# Side-chain changes in a minibinder against an HNH nuclease domain-containing protein

The target is an HNH nuclease domain-containing protein from Sphingomonadales.

Target sequence: MDPALLRRLLRYEPETGKLYWLARTADSWPDAPPSKRQAWNSQFAGKETFRTCGSHGYQAGPIMGRTGFLAHRIAWAIVYGEWPTEIDHINGDRCDNRLENLRMVSRRTNTKNRRLLASNRSGAHGVYWARHAGKWRAEIKSETGRIHLGYFTSKIDAIAARRAAEREHGFHPNHGRAA

Starting binder sequence: MPELSAADRRNFDRILRYLRRQRKRTASGREPRERVRRVAEGFARLYGDAVRARFLRAYRRLR

A model of the two together, with the target as the first chain:
């Protein structure tokens, strides 16, 4: 999703870390008839969203029927006009999305590769050695079940496939609502 | 000068207000200046140099 569209759909308050729905317009929701936009606006416009802290600590929710958005990444994209690579919460509280608590954790290629390997070593990310295949297997859980992402001869490729699927589907331990 | 939609103006104003408050609270340091520069670059990328310039002028105002 384009950061310019995000800025038309959501308002971010940097001092509280909160996100609020904006009223939807023909510009931000061209495919909806006017009556559908009016009904949505009556129910949601101006209200706080992305309020649910999941079991792994991130706030998440859907936007226009697409799942997998994380509040801290949205906040960054609104402020800087560009999606981040990876965001760290300085105080370790993943539900504290005040701008002063967000830091992009990035070094170029080497840090990115090391971060992929480190996240796999935590053992929680759906990449493992498939002994029967002699290859690395990647998978991701979704609301519809387990999705097999493939077998890879390289561990780094399996981690990259998992990370790509996470970006596409988001990381959402609880399914939020507000479309 | 390009016009911002009402929604874009809300985010512009919120970000601007936050950064000006931080300017008042912080003894000058590299991190606040770098954040302001990155924000301004984002406005230029999405809306063009005129919006970036408007943002920087508003940020730098003494009042």
């Amino acid at each position: 999703m384009d950061p310019a569209l995000l800025r038309r759909l959501l308002r971010y308050e940097p001092e509280t870390g909160k996100l609020y729905w904006l009223a939807r317009t023909a510009d931000s929701w061209p495919d909806a008839p006017p009556s559908k936009r009016q009904a949505w606006n009556s129910q949601f416009a101006g209200k706080e969203t992305f309020r649910t802290c999941g079991s792994h600590g991130y706030q998440a929710g859907p936007i226009m029927g697409r799942t997998g958005f994380l509040a801290h990444r949205i906040a960054w994209a609104i402020v800087y006009g560009e999606w981040p690579t990876e965001i760290d919460h300085i105080n370790g509280d993943r539900c504290d999305n005040r701008l002063e608590n967000l830091r992009m954790v990035s070094r170029r290629t080497n840090t990115k590769n090391r971060r992929l390997l480190a996240s796999n070593r935590s053992g929680a990310h759906g990449v493992y050695w498939a002994r029967h295949a002699g290859k690395w297997r990647a998978e991701i859980k979704s609301e519809t079940g387990r999705i097999h992402l493939g077998y890879f001869t390289s561990k780094i490729d399996a981690i990259a496939a998992r990370r790509a699927a996470e970006r596409e589907h988001g990381f959402h331990p609880n399914h939020g609502r507000a479309a | 000068m390009p016009e911002l939609s009402a929604a874009d103006r809300r985010n512009f104003d919120r970000i601007l207000r936050y950064l000006r408050r931080q300017r008042k609270r912080t003894a000058s340091g590299r991190e606040p200046r770098e954040r302001v520069r990155r924000v301004a670059e984002g406005f230029a990328r999405l809306y063009g140099d005129a919006v970036r310039a408007r943002f920087l002028r508003a940020y730098r105002r003494l009042r």

Every structure and binding outcome described here was computed rather than measured.

## Around target Y80, E82 and E13

The first variant made the change R45->V in helix 2 of the starting binder, which served as the parent. The arginine had lain against target E82 and formed a salt bridge with it. In silico, the variant scored level with the parent and was not kept. Valine found no lasting contact, and binder L46 and Y47 lost their holds on target G81 and R7, so these interactions appeared dispensable.

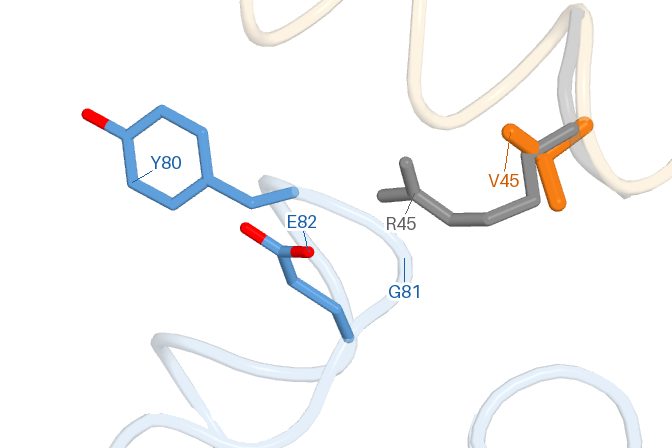
R45->V beside target Y80, G81 and E82, with the old side chain in gray, the new one in orange and target residues in blue. Throughout, dashed lines are the polar contacts of just the one model drawn; the text counts only contacts that most of the models share.

R45->L replaced the same partner of target E82 with a larger hydrophobic residue. Predicted binding was essentially unchanged, and the parent stayed. Leucine only grazed target G81 and E82, again suggesting that the salt bridge contributed little.

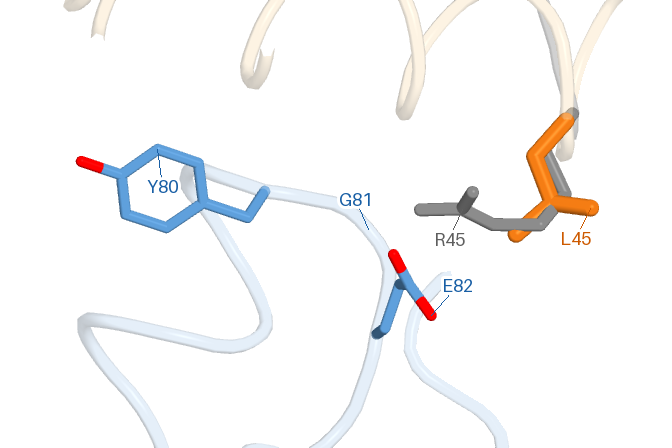
R45->L with target Y80, G81 and E82.

Earlier in helix 2, R35->Y replaced an arginine that rested on target Y80 and hydrogen-bonded to it. This variant underperformed the parent in silico and was dropped. The new tyrosine hardly reached Y80, perhaps because a rigid ring could not adapt to the site as a flexible chain could.

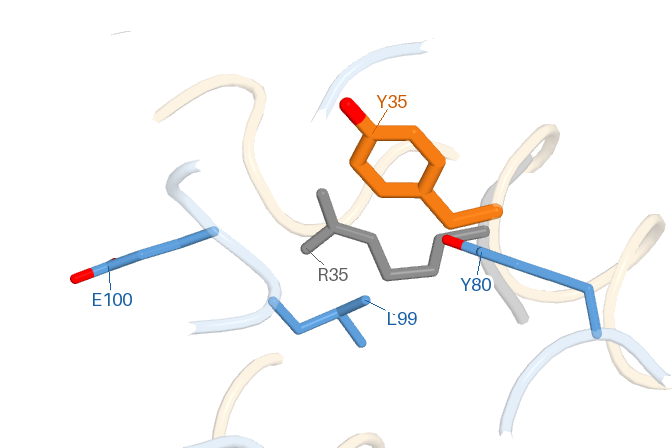
R35->Y with target Y80, L99 and E100.

In helix 1, R14->K altered a residue that formed a salt bridge with target E13 while lying against the like-charged target R11. The model rated it about as likely to bind as the parent, which was retained. Lysine preserved both the attraction and the repulsion, as expected of another long cation, and also touched target P14.

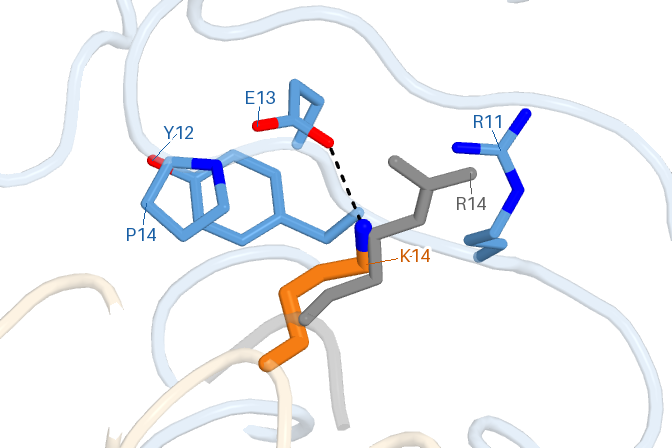
R14->K with target R11, Y12, E13 and P14.

R14->H/R35->N/R38->Q removed the arginine between target R11 and E13, along with two that leaned on target Y80. The variant scored on a par with the parent and was set aside. H14 hydrogen-bonded to target E13 and the Y12 backbone, Q38 stayed against Y80, and N35 only brushed it. Since N35 also gave up the hydrogen bond to Y80, that loss alone may not explain the result for R35->Y.

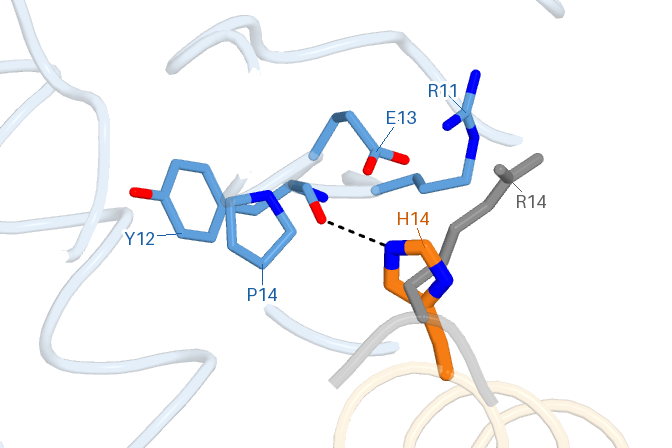
R14->H with target R11, Y12, E13 and P14.

R45->Q put a neutral amide in place of the salt bridge to target E82. No real shift in binding was predicted, so the parent remained. Glutamine had no stable partner, and the contacts from binder R35, L46 and Y47 to target Y80, G81 and R7 thinned. Position 45 seemed indifferent to polarity.

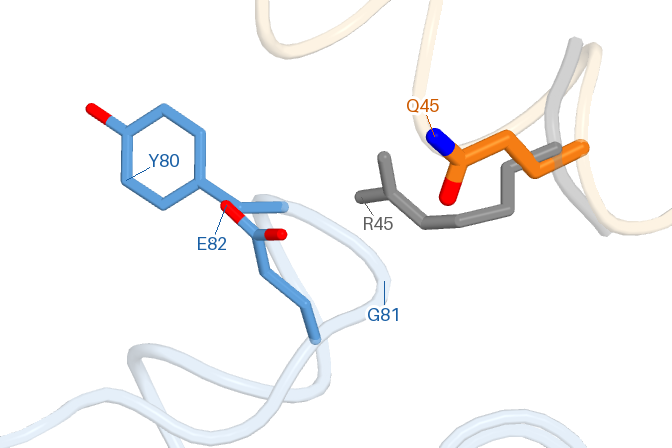
R45->Q with target Y80, G81 and E82.

## Around target R7 and its neighbors

N11->Y/R14->D/G42->I changed both helices. N11 had hydrogen-bonded to the backbone of target R7, R14 had paired with target E13, and G42 had scarcely touched target Y80. The combination was predicted to diminish binding and was discarded. Y11 settled against target R7 and V79, D14 formed a salt bridge with target R11, and I42 met Y80. However, binder L46 and Y47 lost their contacts with target A4, G81 and R7. The added bulk may have displaced helix 2, though no single change could be blamed.

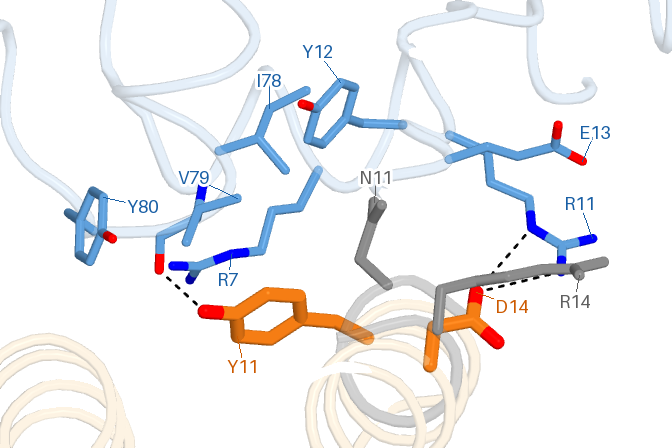
N11->Y and R14->D with target R7, R11, Y12, E13, I78, V79 and Y80.

Y47->H exchanged a helix 2 tyrosine that hydrogen-bonded to target R7. The variant scored far above the parent in the model and became the new parent. Histidine kept the hydrogen bond, while binder R38 gained a salt bridge with target E82, L46 reached target P3, and R21 lay against target E15. The smaller ring may have let the binder seat more closely, although the contact at position 47 itself did not explain so large an effect.

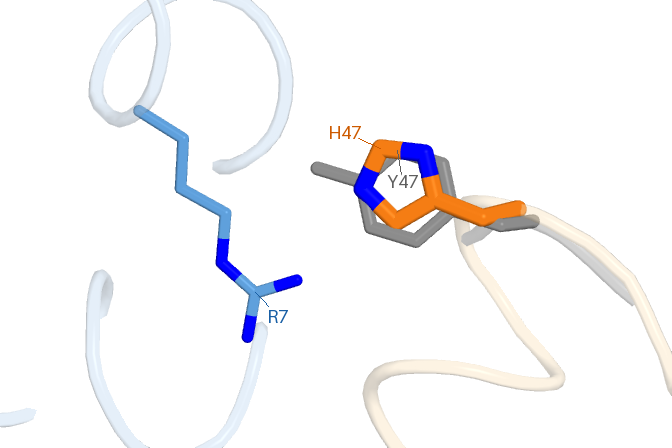
Y47->H with target R7.

On this H47 parent came R14->F/G42->F/R45->T. R14 had paired with target E13, G42 had lightly touched target R7, Y80 and G81, and R45 had bonded to target E82 and the Y80 backbone. By the model, the variant was far less likely to bind, and it was rejected. F14 lay on target E13 and P14, T45 had no consistent contact, and F42 pressed against target P3, A4, R7, Y80 and G81. Meanwhile, binder A7, D8 and N11 lost their contacts with target R8 and the R7 backbone. A ring wedged in at position 42 could have shifted helix 1, but its effect was not isolated.

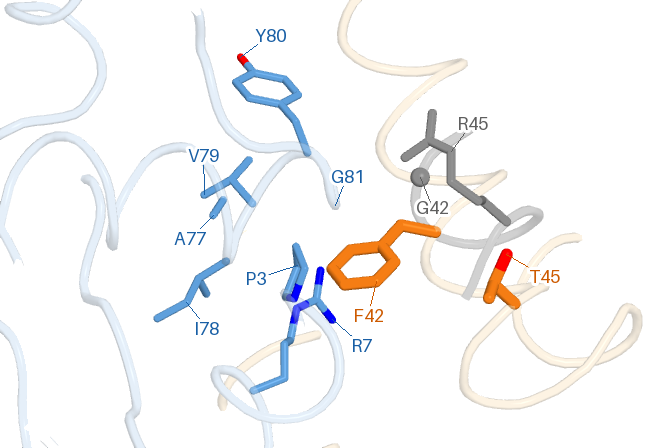
G42->F and R45->T with target P3, R7, A77, I78, V79, Y80 and G81.

## Along helix 1

Y18->A shortened a tyrosine that covered target P14, E15 and L99 and hydrogen-bonded to the backbone of target E100. Predicted binding diminished sharply, and the parent was kept. Alanine reached only P14, and binder A7, D8 and N11 again let go of target R8 and R7. The ring therefore seemed to be an anchor that held the whole helix in position.

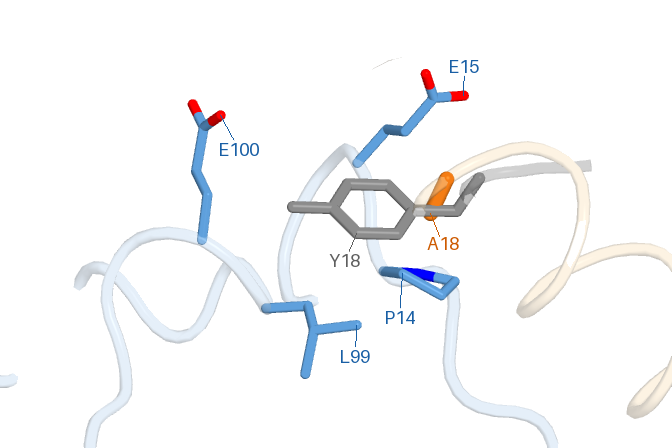
Y18->A with target P14, E15, L99 and E100.

S5->V/A7->N/D8->E reworked the start of helix 1 and the loop before it. All three residues faced target R8: S5 grazed it, A7 rested on it, and D8 formed a salt bridge with it. The variant outperformed the parent in silico and took its place. V5 lay against target R8 and D27. N7 touched target R8 and L22 and hydrogen-bonded to the backbones of R8 and A23. The longer E8 kept the salt bridge and also reached target R7. Binder L46 lost contact with R7, but fuller coverage around R8 probably outweighed this, and the credit belonged to the three changes together.

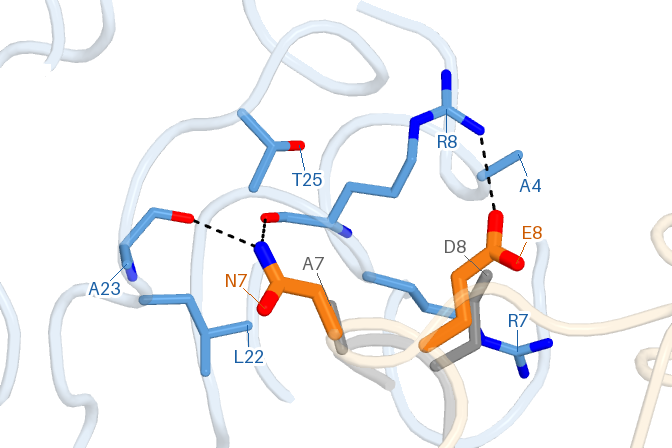
A7->N and D8->E with target A4, R7, R8, L22, A23 and T25.

V5->L/N11->L/V39->N was built on that new parent. V5 had touched target R8 and D27, and V39 target Y80. N11 had sat against target I78 and hydrogen-bonded to the backbones of target R7, L10 and Y12. The variant scored far below the parent computationally and went no further. L5 retained only R8, N39 stayed on Y80, and L11 touched R7 and I78 without hydrogen bonds. Binder N7 also lost its backbone bonds to target R8 and A23. Leucine's side chain cannot satisfy backbone polar groups, making position 11 a plausible, though unproven, cause.

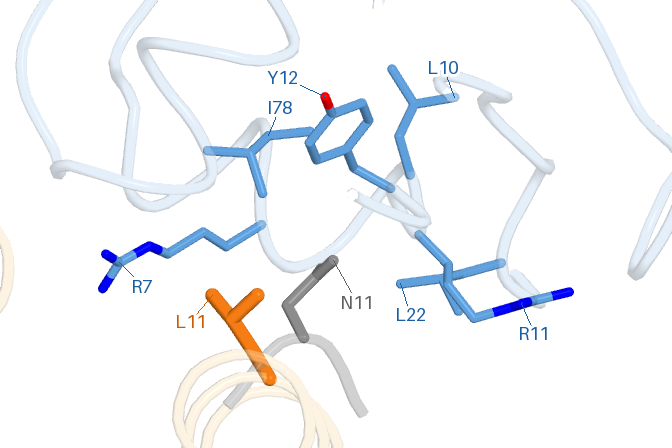
N11->L with target R7, L10, R11, Y12, L22 and I78.

## The faces toward target Y80 and P14

G42->K added a long, charged side chain where glycine had only skimmed target R7 and Y80. The model predicted much diminished binding, so the glycine stayed. Lysine lay on Y80, but binder R38 lost its salt bridge to target E82, R45 its bond to the Y80 backbone, and V5 its contact with target D27. Together with the isoleucine and phenylalanine variants, this suggested that helix 2 passed too close to the target here to accommodate a large side chain.

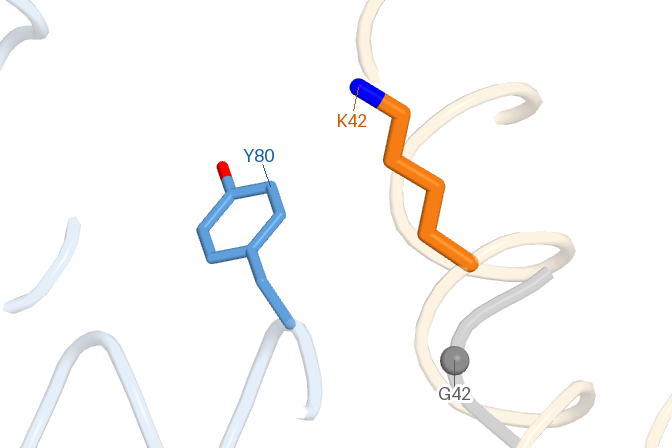
G42->K with target Y80.

Y18->F/V39->F/F43->I removed the hydroxyl from the ring spanning target P14 to E100, enlarged a residue on target Y80, and shrank one on target R7. The variant was less likely to bind, by the model, and was not carried forward. F18 kept P14, E15 and L99 but lost the hydrogen bond to the E100 backbone. F39 touched target V79 as well as Y80, whereas I43 hardly reached R7. The missing bond, crowding at position 39 or looser packing on R7 could each have contributed.

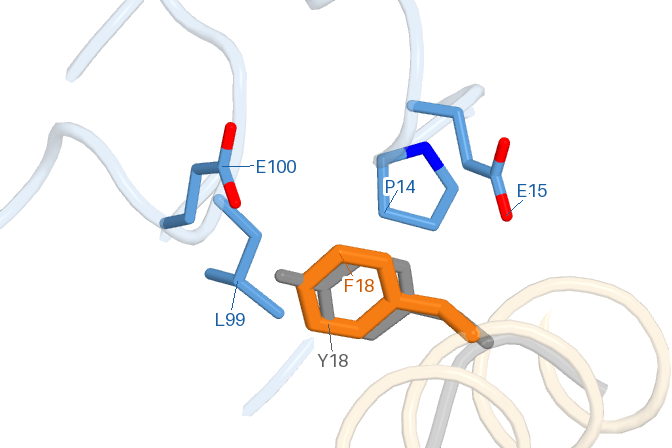
Y18->F with target P14, E15, L99 and E100.

R45->Y replaced an arginine that now bonded to the backbones of target Y80 and G81 as well as to E82. The variant matched the parent in silico, and arginine was retained. Tyrosine merely brushed G81, while binder R25 gained a salt bridge with target E15. Even this well-connected arginine appeared replaceable.

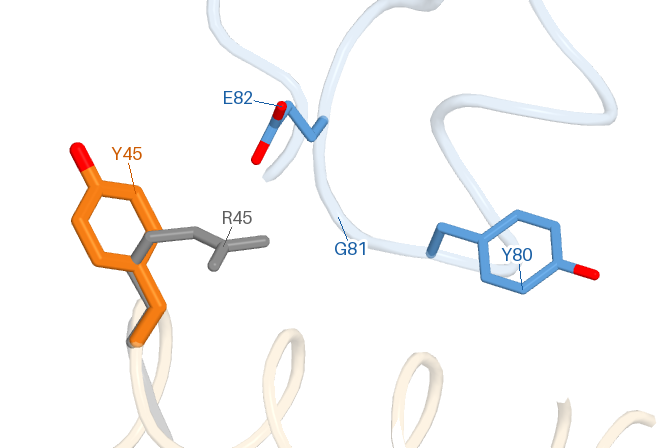
R45->Y with target Y80, G81 and E82.

R14->L/R35->Q/R63->Q removed the arginines facing target R11/E13 and target Y80, plus the C-terminal one, which had no lasting target contact. Predicted binding stayed about the same, and the parent stood. L14 lay against R11 with neither the salt bridge nor the repulsion, which may have offset each other. Q35 reproduced the packing and hydrogen bond with Y80, and Q63 remained unengaged.

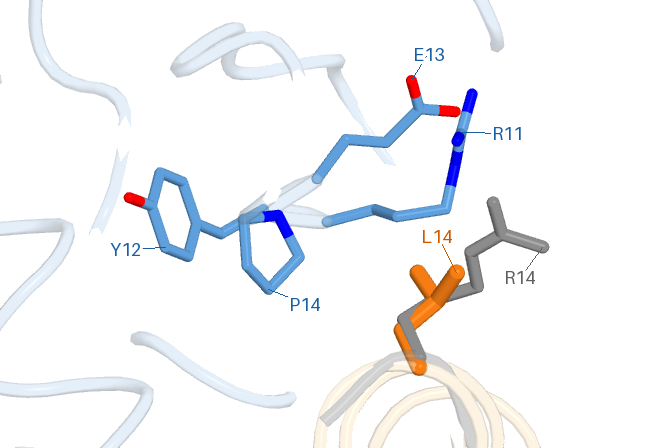
R14->L with target R11, Y12, E13 and P14.

## What the target asks of a binder

The best design carried S5->V/A7->N/D8->E/Y47->H. It was far more likely to bind than the starting design, by the model, and its interface was predicted with confidence.

Final binder sequence: MPELVANERRNFDRILRYLRRQRKRTASGREPRERVRRVAEGFARLHGDAVRARFLRAYRRLR

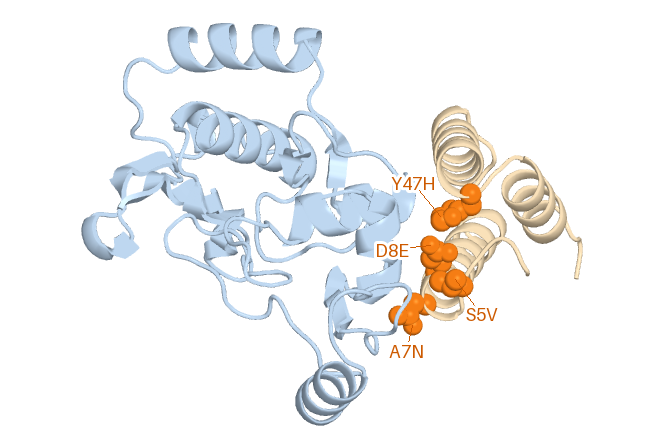
The final complex, with the target in pale blue, the binder in pale orange and side chains that differ from the start as orange spheres.

The predictions favor a binder with histidine rather than tyrosine at position 47, facing target R7, and a tyrosine at 18 to cover target P14, E15 and L99. Glycine is favored at 42, where helix 2 passes target Y80. Single changes support all three choices. Combined changes point to V5, N7 and E8 as a hydrophobic, hydrogen-bonding and acidic group around target R8, and to a small amide at 11 that can bond to the target backbone.

Binder positions 14 and 45 appear tolerant despite their salt bridges, and 35 accepted amides in combined variants. The predictions argue against bulk at 42, truncation at 18, tyrosine at 35 and, less certainly, large or hydrophobic residues at 11. A side chain's new contacts are worth having only if the rest of the modelled interface stays seated.